Substitutions in a nanobody against a DUF493 protein

The target is a DUF493 domain-containing protein from Xanthomonadales: MSAETGTDGESAQGLVFPSNHVLIAMGPADDEFRAGLLAALEQAGARRTEAAIDHRYSRTGRYQSVHVEVYVESREELEALYAVIKAHPGVVYRL

The starting nanobody, numbered sequentially along its chain, is: EVQLVESGGGLVQAGGSLRLSCVASGIRISTNFLAWYRQPPGNERDWVATILGEQIDYADSVKGRFTVSRDNAKNTLYLQMNSLEPEDTATYYCWDIMEEIWGQGTLVTVSS

Here is the predicted structure of the unmutated complex.
Amino acid sequence: MSAETGTDGESAQGLVFPSNHVLIAMGPADDEFRAGLLAALEQAGARRTEAAIDHRYSRTGRYQSVHVEVYVESREELEALYAVIKAHPGVVYRL
Amino acid sequence: EVQLVESGGGLVQAGGSLRLSCVASGIRISTNFLAWYRQPPGNERDWVATILGEQIDYADSVKGRFTVSRDNAKNTLYLQMNSLEPEDTATYYCWDIMEEIWGQGTLVTVSS
């Protein structure tokens, strides 16, 4: 039953709720960005799973992507967390 | 080695539809920052859409007509293009922002 993950149309089509979901944010390659993002998500009520927080640096080291798995019960909850990410200082959404 | 390979371009009449594919290797499409760009003939590359995780953003000129999706099992990013206009004529590129690589591009020609 894998048809519920990212198979149709725009983002989030095919998502099943409740579910675990990996939030991904890109921004400056420093520890303060990562820590601030996590704090903002906690303030917004994000329910992190037991998965370790992961991050990766861009090829030249200018950016990092931060990967945080959360448990969400609805599309509205997921979209609210993405709004927190998009509003967070330093987050880039395109280059 | 990271590679991005676009396909699905071709000739289509105005009002028609095409679906482009970007097949990735060496990265996981589900966790990378990916974008579609296009280069109209004689012009610079223009941003079309970006996907990061479940977040997608579109250029105003394509919003409502173009849809980005992916198939994680096939490690493939898609661009569904509906209601095509002659101004959509371009070479379409997949871009991985974190790896800083482009695909080779696929040509879309929209005839009036």

All structures and binding effects here are computational predictions, with no experimental measurements behind them.

What does p.Glu54Pro do in the binder's CDR2? The modelled interface holds level. Glu54 lies against the target's Leu15 and His21; proline keeps only His21 as the binder repositions, so the Leu15 contact seems dispensable.

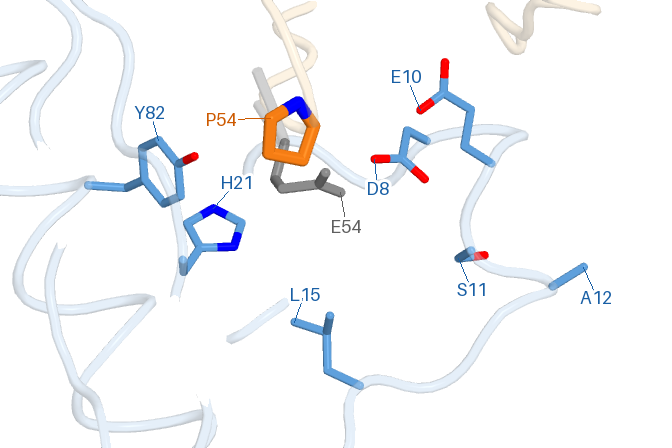
Binder p.Glu54Pro near target Leu15 and His21, with the old side chain gray, the new one orange and target residues blue. These views use one predicted model apiece and draw its polar contacts as dashes; the discussion ignores those that don't recur across predictions.

How do p.Thr31Leu, p.Thr50Asp and p.Glu99Tyr, one in each CDR, fare together? They are predicted to be harmful. Originally Thr31 grazes the target's Arg56, Thr50 rests on its Tyr93, and Glu99's backbone hydrogen-bonds to its Arg59. The variant cannot be placed reliably. Burying a charge against Tyr93 may be costly, but no substitution is isolated.

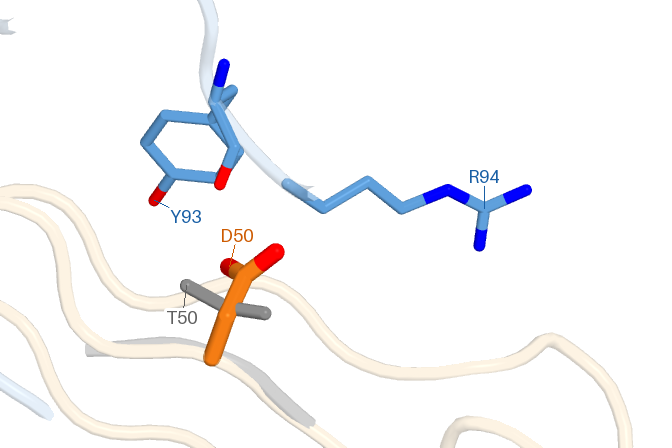
Binder p.Thr50Asp, overlaid on the earlier pose, near target Tyr93 and Arg94.

What follows from combining p.Ser30Val, p.Gln55Leu and p.Glu100Trp? The modelled interface is no better or worse. Val30 newly brushes the target's Ile24, and Leu55 keeps glutamine's contact with its Tyr82. In CDR3, Trp100 trades a hydrogen bond to target Thr60 and a salt bridge to Arg62 for contact with Leu95. The binder moves, and gains may offset losses.

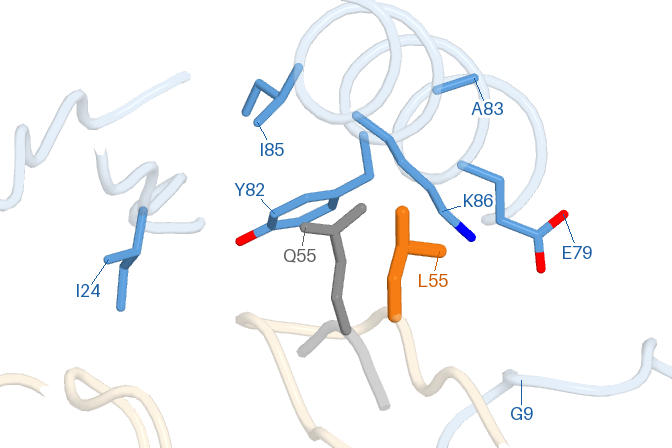
Binder p.Gln55Leu near target Ile24, Tyr82 and Lys86.

Does p.Glu99Asp in CDR3 matter? It is predicted to be harmless. Despite some repositioning, both acids hydrogen-bond to the target's Arg59 through their backbone, which probably makes side-chain length unimportant.

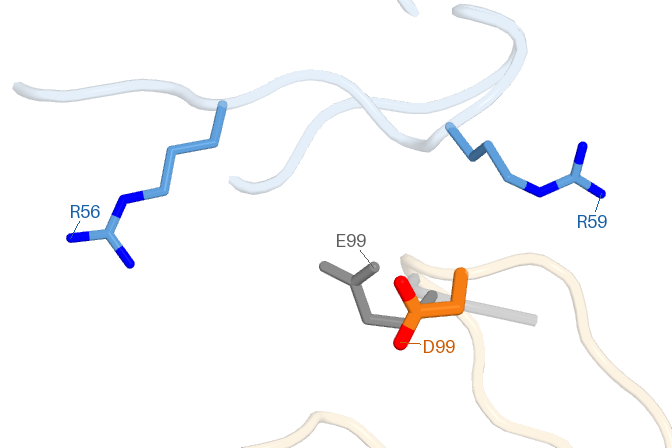
Binder p.Glu99Asp near target Arg56 and Arg59.

What about p.Gln55Ile in CDR2? The modelled interface stays comparable. The binder settles differently, but isoleucine meets the target's helical Tyr82 as glutamine does, suggesting that either can supply this contact.

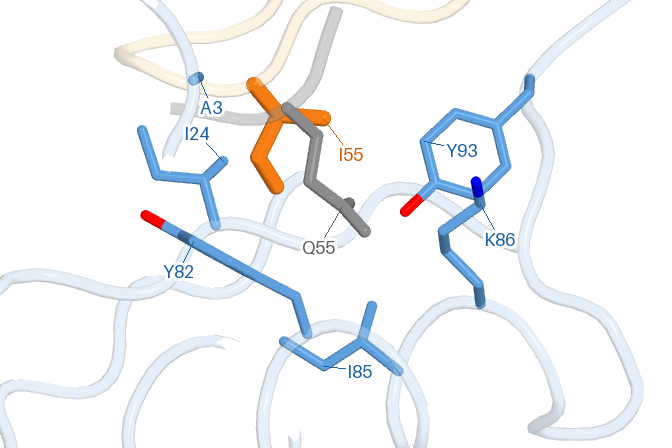
Binder p.Gln55Ile near target Tyr82, Ile85 and Lys86.

What happens with the CDR2 charge reversal p.Asp57Lys? The modelled interface improves, and this becomes the best design so far. Lysine keeps aspartate's contact with the target's Tyr93 and adds a salt bridge to its Asp8, although its like-charged Lys86 is close. As the binder moves, its Phe33 reaches target Ile24, its Leu52 reaches Tyr93 and its Glu54 hydrogen-bonds to His21, while its Met98 leaves Met26. The benefit may come from both charge pairing and the new fit.

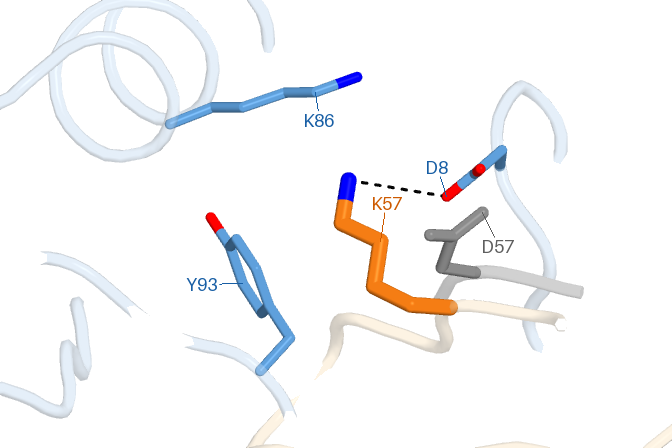
Binder p.Asp57Lys near target Asp8, Lys86 and Tyr93.

With Lys57 carried forward, what does the neighboring p.Ile56Thr do? It is predicted to be neutral. Isoleucine touches the target's Gly6, whereas the smaller threonine finds no consistent partner. The binder's Glu100 gains contact with target Ser58 and the Asp8 salt bridge disappears, so that bridge seems not to be essential.

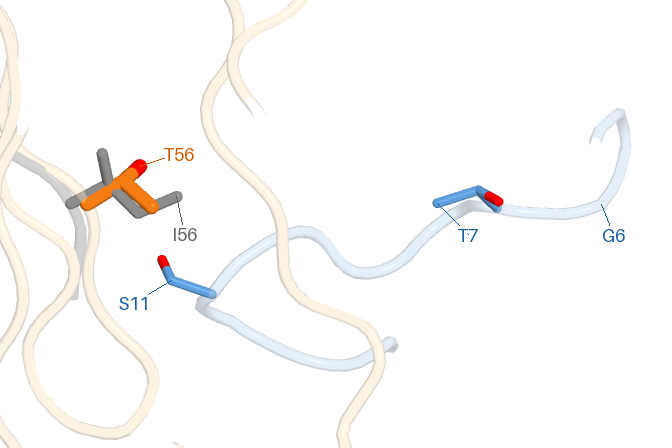
Binder p.Ile56Thr near target Gly6, Thr7 and Ser11.

How does p.Leu52Ile in CDR2 compare? The modelled interface is essentially unchanged. Isoleucine retains leucine's contacts with the target's Ile24 and Tyr93 and adds Met26. This hydrophobic patch apparently accepts either shape.

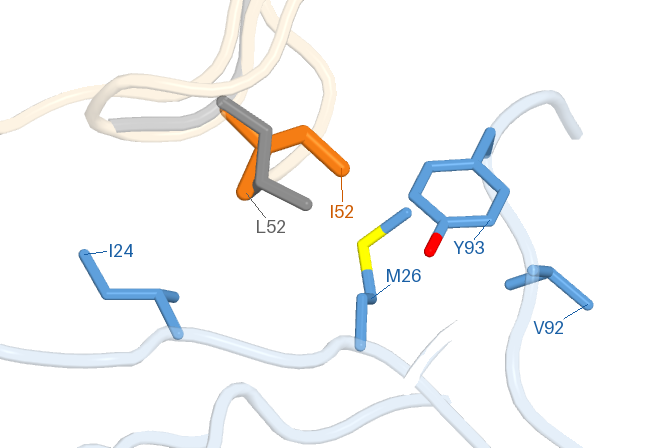
Binder p.Leu52Ile near target Ile24, Met26 and Tyr93.

What is the effect of p.Tyr58Leu in CDR2? The prediction is that it is harmless. Tyrosine has no persistent partner here. Leucine meets the target's Thr7 and Asp8, and the binder's Lys63 forms a salt bridge with Asp8, yet these additions bring no evident advantage.

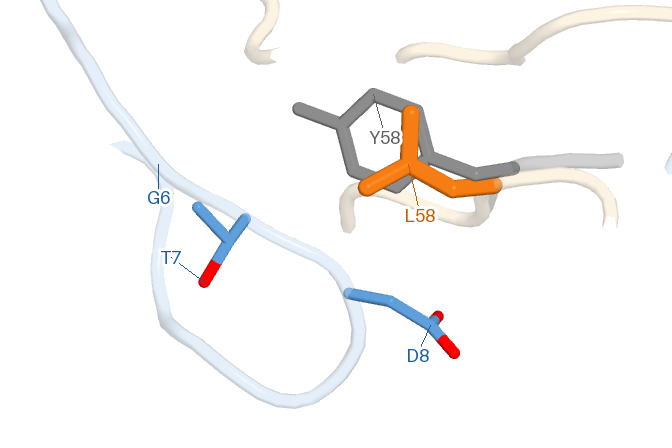
Binder p.Tyr58Leu near target Gly6, Thr7 and Asp8.

And p.Tyr58Ser at the same position? The modelled interface holds steady. Unlike tyrosine, serine hydrogen-bonds through its backbone to the target's Asp8. However, the binder's Lys57 loses its salt bridge and its Glu54 nears the like-charged target Glu4. Position 58 appears tolerant of size.

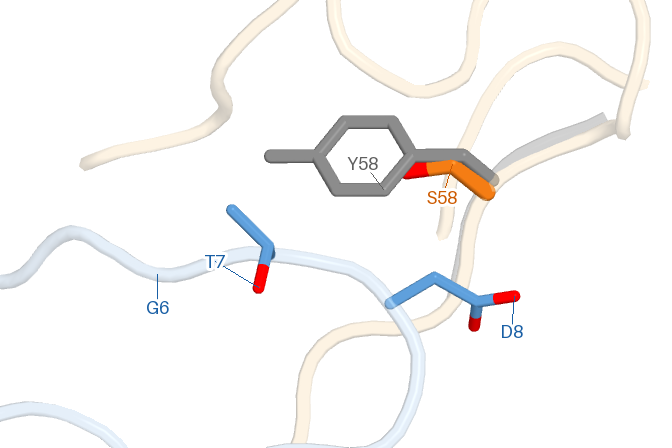
Binder p.Tyr58Ser near target Gly6, Thr7 and Asp8.

What if p.Leu52Ile and p.Ile56Thr join p.Ile97Met in CDR3? The combination is predicted to be helpful, and all three are carried forward. Ile52 preserves contact with the target's Ile24 and Tyr93, and Thr56 exchanges its Gly6 for a hydrogen bond to the Thr7 backbone. The longer, flexible Met97 keeps target Met26 and swaps Leu95 for Tyr63 and Arg94. The binder's Asn32 now hydrogen-bonds to target Arg56, its Met98 regains Met26 but leaves Ser58, and the Asp8 bridge is lost. The first two substitutions are neutral separately, which points to Met97 or a joint effect, but Met97 is never tried alone.

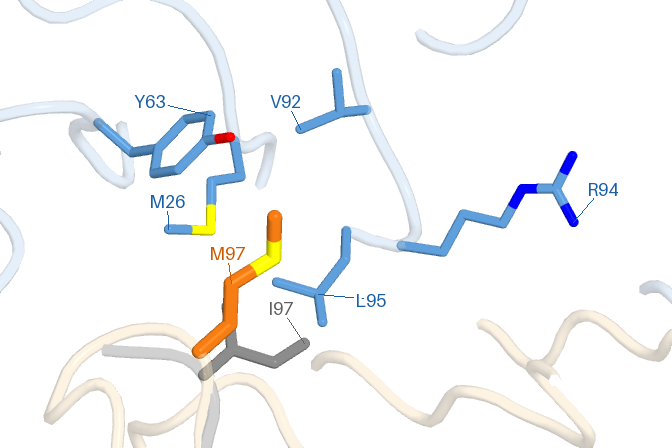
Binder p.Ile97Met near target Met26, Tyr63, Arg94 and Leu95.

How does this design respond to p.Gln55Lys? The modelled interface deteriorates. Gln55 now hydrogen-bonds to the target's Ile24 backbone and Tyr93. Lysine keeps the Tyr82 contact but replaces those bonds with one to the target's Gly9 backbone. An amide, which both donates and accepts hydrogen bonds, probably suits this site better.

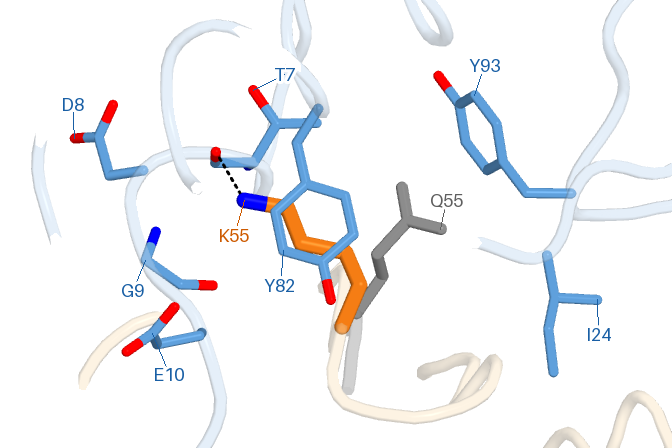
Binder p.Gln55Lys near target Gly9, Ile24, Tyr82 and Tyr93.

What comes of p.Asn32Asp in CDR1? The modelled interface improves, making this the best design so far. The hydrogen bond to Arg56, on a target strand, becomes a salt bridge, and the binder's Lys57 pairs with target Asp8 again. Aspartate likely helps by adding a complementary charge with little change in shape.

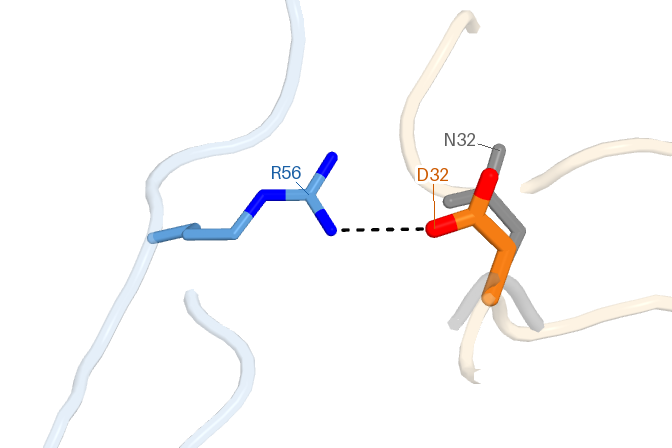
Binder p.Asn32Asp beside target Arg56.

How do p.Asp32Arg, p.Glu54Gln and p.Trp95Asp fare as a set? They are predicted to be very harmful. Arg32 faces the target's Arg56 with like charge instead of a salt bridge. Gln54 loses glutamate's hydrogen bonds to target Ser11 and His21, and Asp95 gives up tryptophan's contact with target Leu95. The binder is displaced, its Tyr37 no longer resting against Leu95 and its Phe33 leaving Tyr93 for Ile24 and Ala25. Repulsion and lost hydrophobic contact are plausible causes, but their shares are unknown.

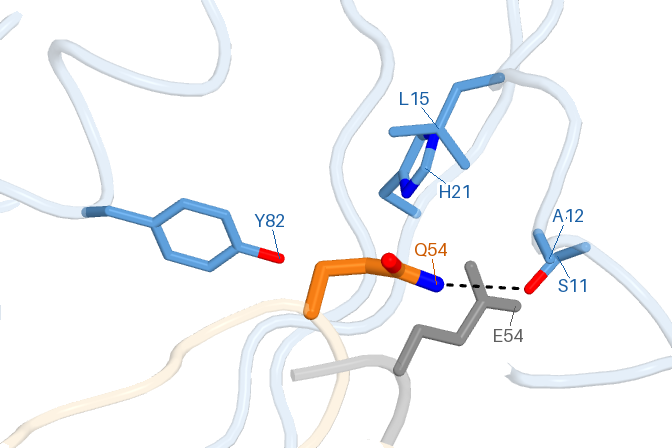
Binder p.Glu54Gln near target Ser11, Leu15, His21 and Tyr82.

What does p.Gln55Ile do in the present design? The modelled interface deteriorates. Gln55 hydrogen-bonds to the target's Ser11 and Ile24 backbone and touches its Tyr82; isoleucine instead lies against its Lys86 and Tyr93. The binder shifts, separating its Lys57 from target Asp8 and its Phe33 from Tyr93. Hydrophobic replacements were probably tolerated earlier because glutamine had not yet formed its hydrogen bonds.

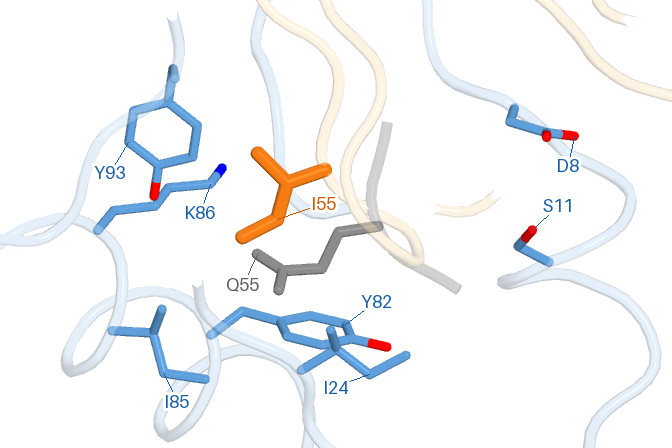
Binder p.Gln55Ile near target Ser11, Ile24, Tyr82, Lys86 and Tyr93.

How about p.Phe33Ile in CDR1? It is predicted to be harmless. Phenylalanine spans the target's Met26 and Tyr93, while isoleucine reaches only Met26. The binder also loses Gln55's bond to target Ile24 and Lys57's salt bridge. The contacts do not explain why this costs so little.

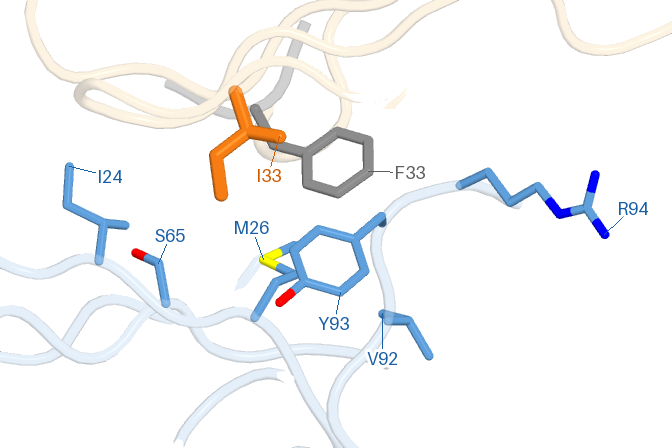
Binder p.Phe33Ile near target Ile24, Met26 and Tyr93.

What results from p.Ile52Gln, p.Met98Ile and p.Glu100Gln together? The modelled interface deteriorates sharply, and no dependable binding arrangement emerges. Beforehand, Ile52 covers the target's Ile24 and Tyr93; Met98 contacts its Met26, Arg56, Tyr57 and Ser65 and pairs backbones with Arg59; and Glu100 hydrogen-bonds along its Ser58–Thr60 loop. Added polarity at 52, branching at 98 or lost charge at 100 could each contribute.

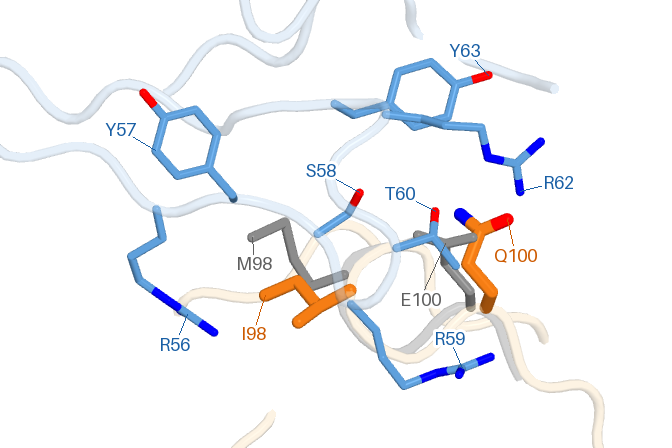
Binder p.Met98Ile and p.Glu100Gln, overlaid on the earlier pose, near target Arg56, Ser58, Arg59 and Thr60.

And how do p.Ile52Arg, p.Lys57Asp and p.Glu100Leu fare? The set is predicted to be severely harmful, leaving the binder's placement uncertain. In the previous arrangement, Arg52 would bring charge to the target's Ile24 and Tyr93, Asp57 would oppose its Asp8, and Leu100 could not make glutamate's side-chain hydrogen bonds to its loop. None can be blamed individually.

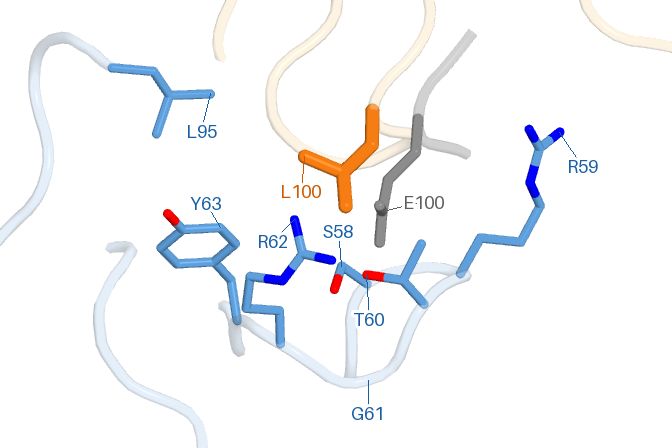
Binder p.Glu100Leu near target Ser58, Arg59, Thr60 and Arg62.

The best design overall carries p.Asn32Asp, p.Leu52Ile, p.Ile56Thr, p.Asp57Lys and p.Ile97Met. Its interface is confidently modelled and predicted to be far better than the starting one.

Its sequence is: EVQLVESGGGLVQAGGSLRLSCVASGIRISTDFLAWYRQPPGNERDWVATIIGEQTKYADSVKGRFTVSRDNAKNTLYLQMNSLEPEDTATYYCWDMMEEIWGQGTLVTVSS

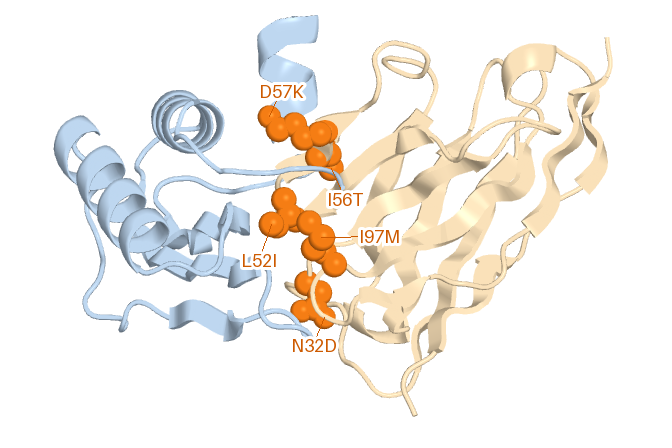
The final complex, with the target pale blue, the binder pale orange and side chains that differ from the start as orange spheres.

The predictions favor a hydrophobic center: binder Phe33, Ile52, Met97 and Met98 over the target's Ile24, Met26, Tyr63 and Tyr93, with some freedom of shape at 33 and 52. Binder Thr50 also meets target Tyr93, Trp47 meets Arg94, and Tyr37, Trp95 and Trp102 surround Leu95, though none is tested alone.

Around this center, single substitutions support an acid at binder position 32 facing target Arg56, lysine at 57 near Asp8 and Tyr93, and glutamine at 55 for hydrogen bonding beside Tyr82. Binder Glu54 bonds to target His21, and residues 98–100 hold the target's Ser58–Thr60 loop, while 56, 58 and 99 tolerate the replacements tried singly. The predictions argue against lysine or isoleucine at 55 once glutamine's bonds have formed. Less certainly, since the evidence comes from combinations, they argue against positive charge at 32, polar or charged side chains at 52, and acids at 50 or 95.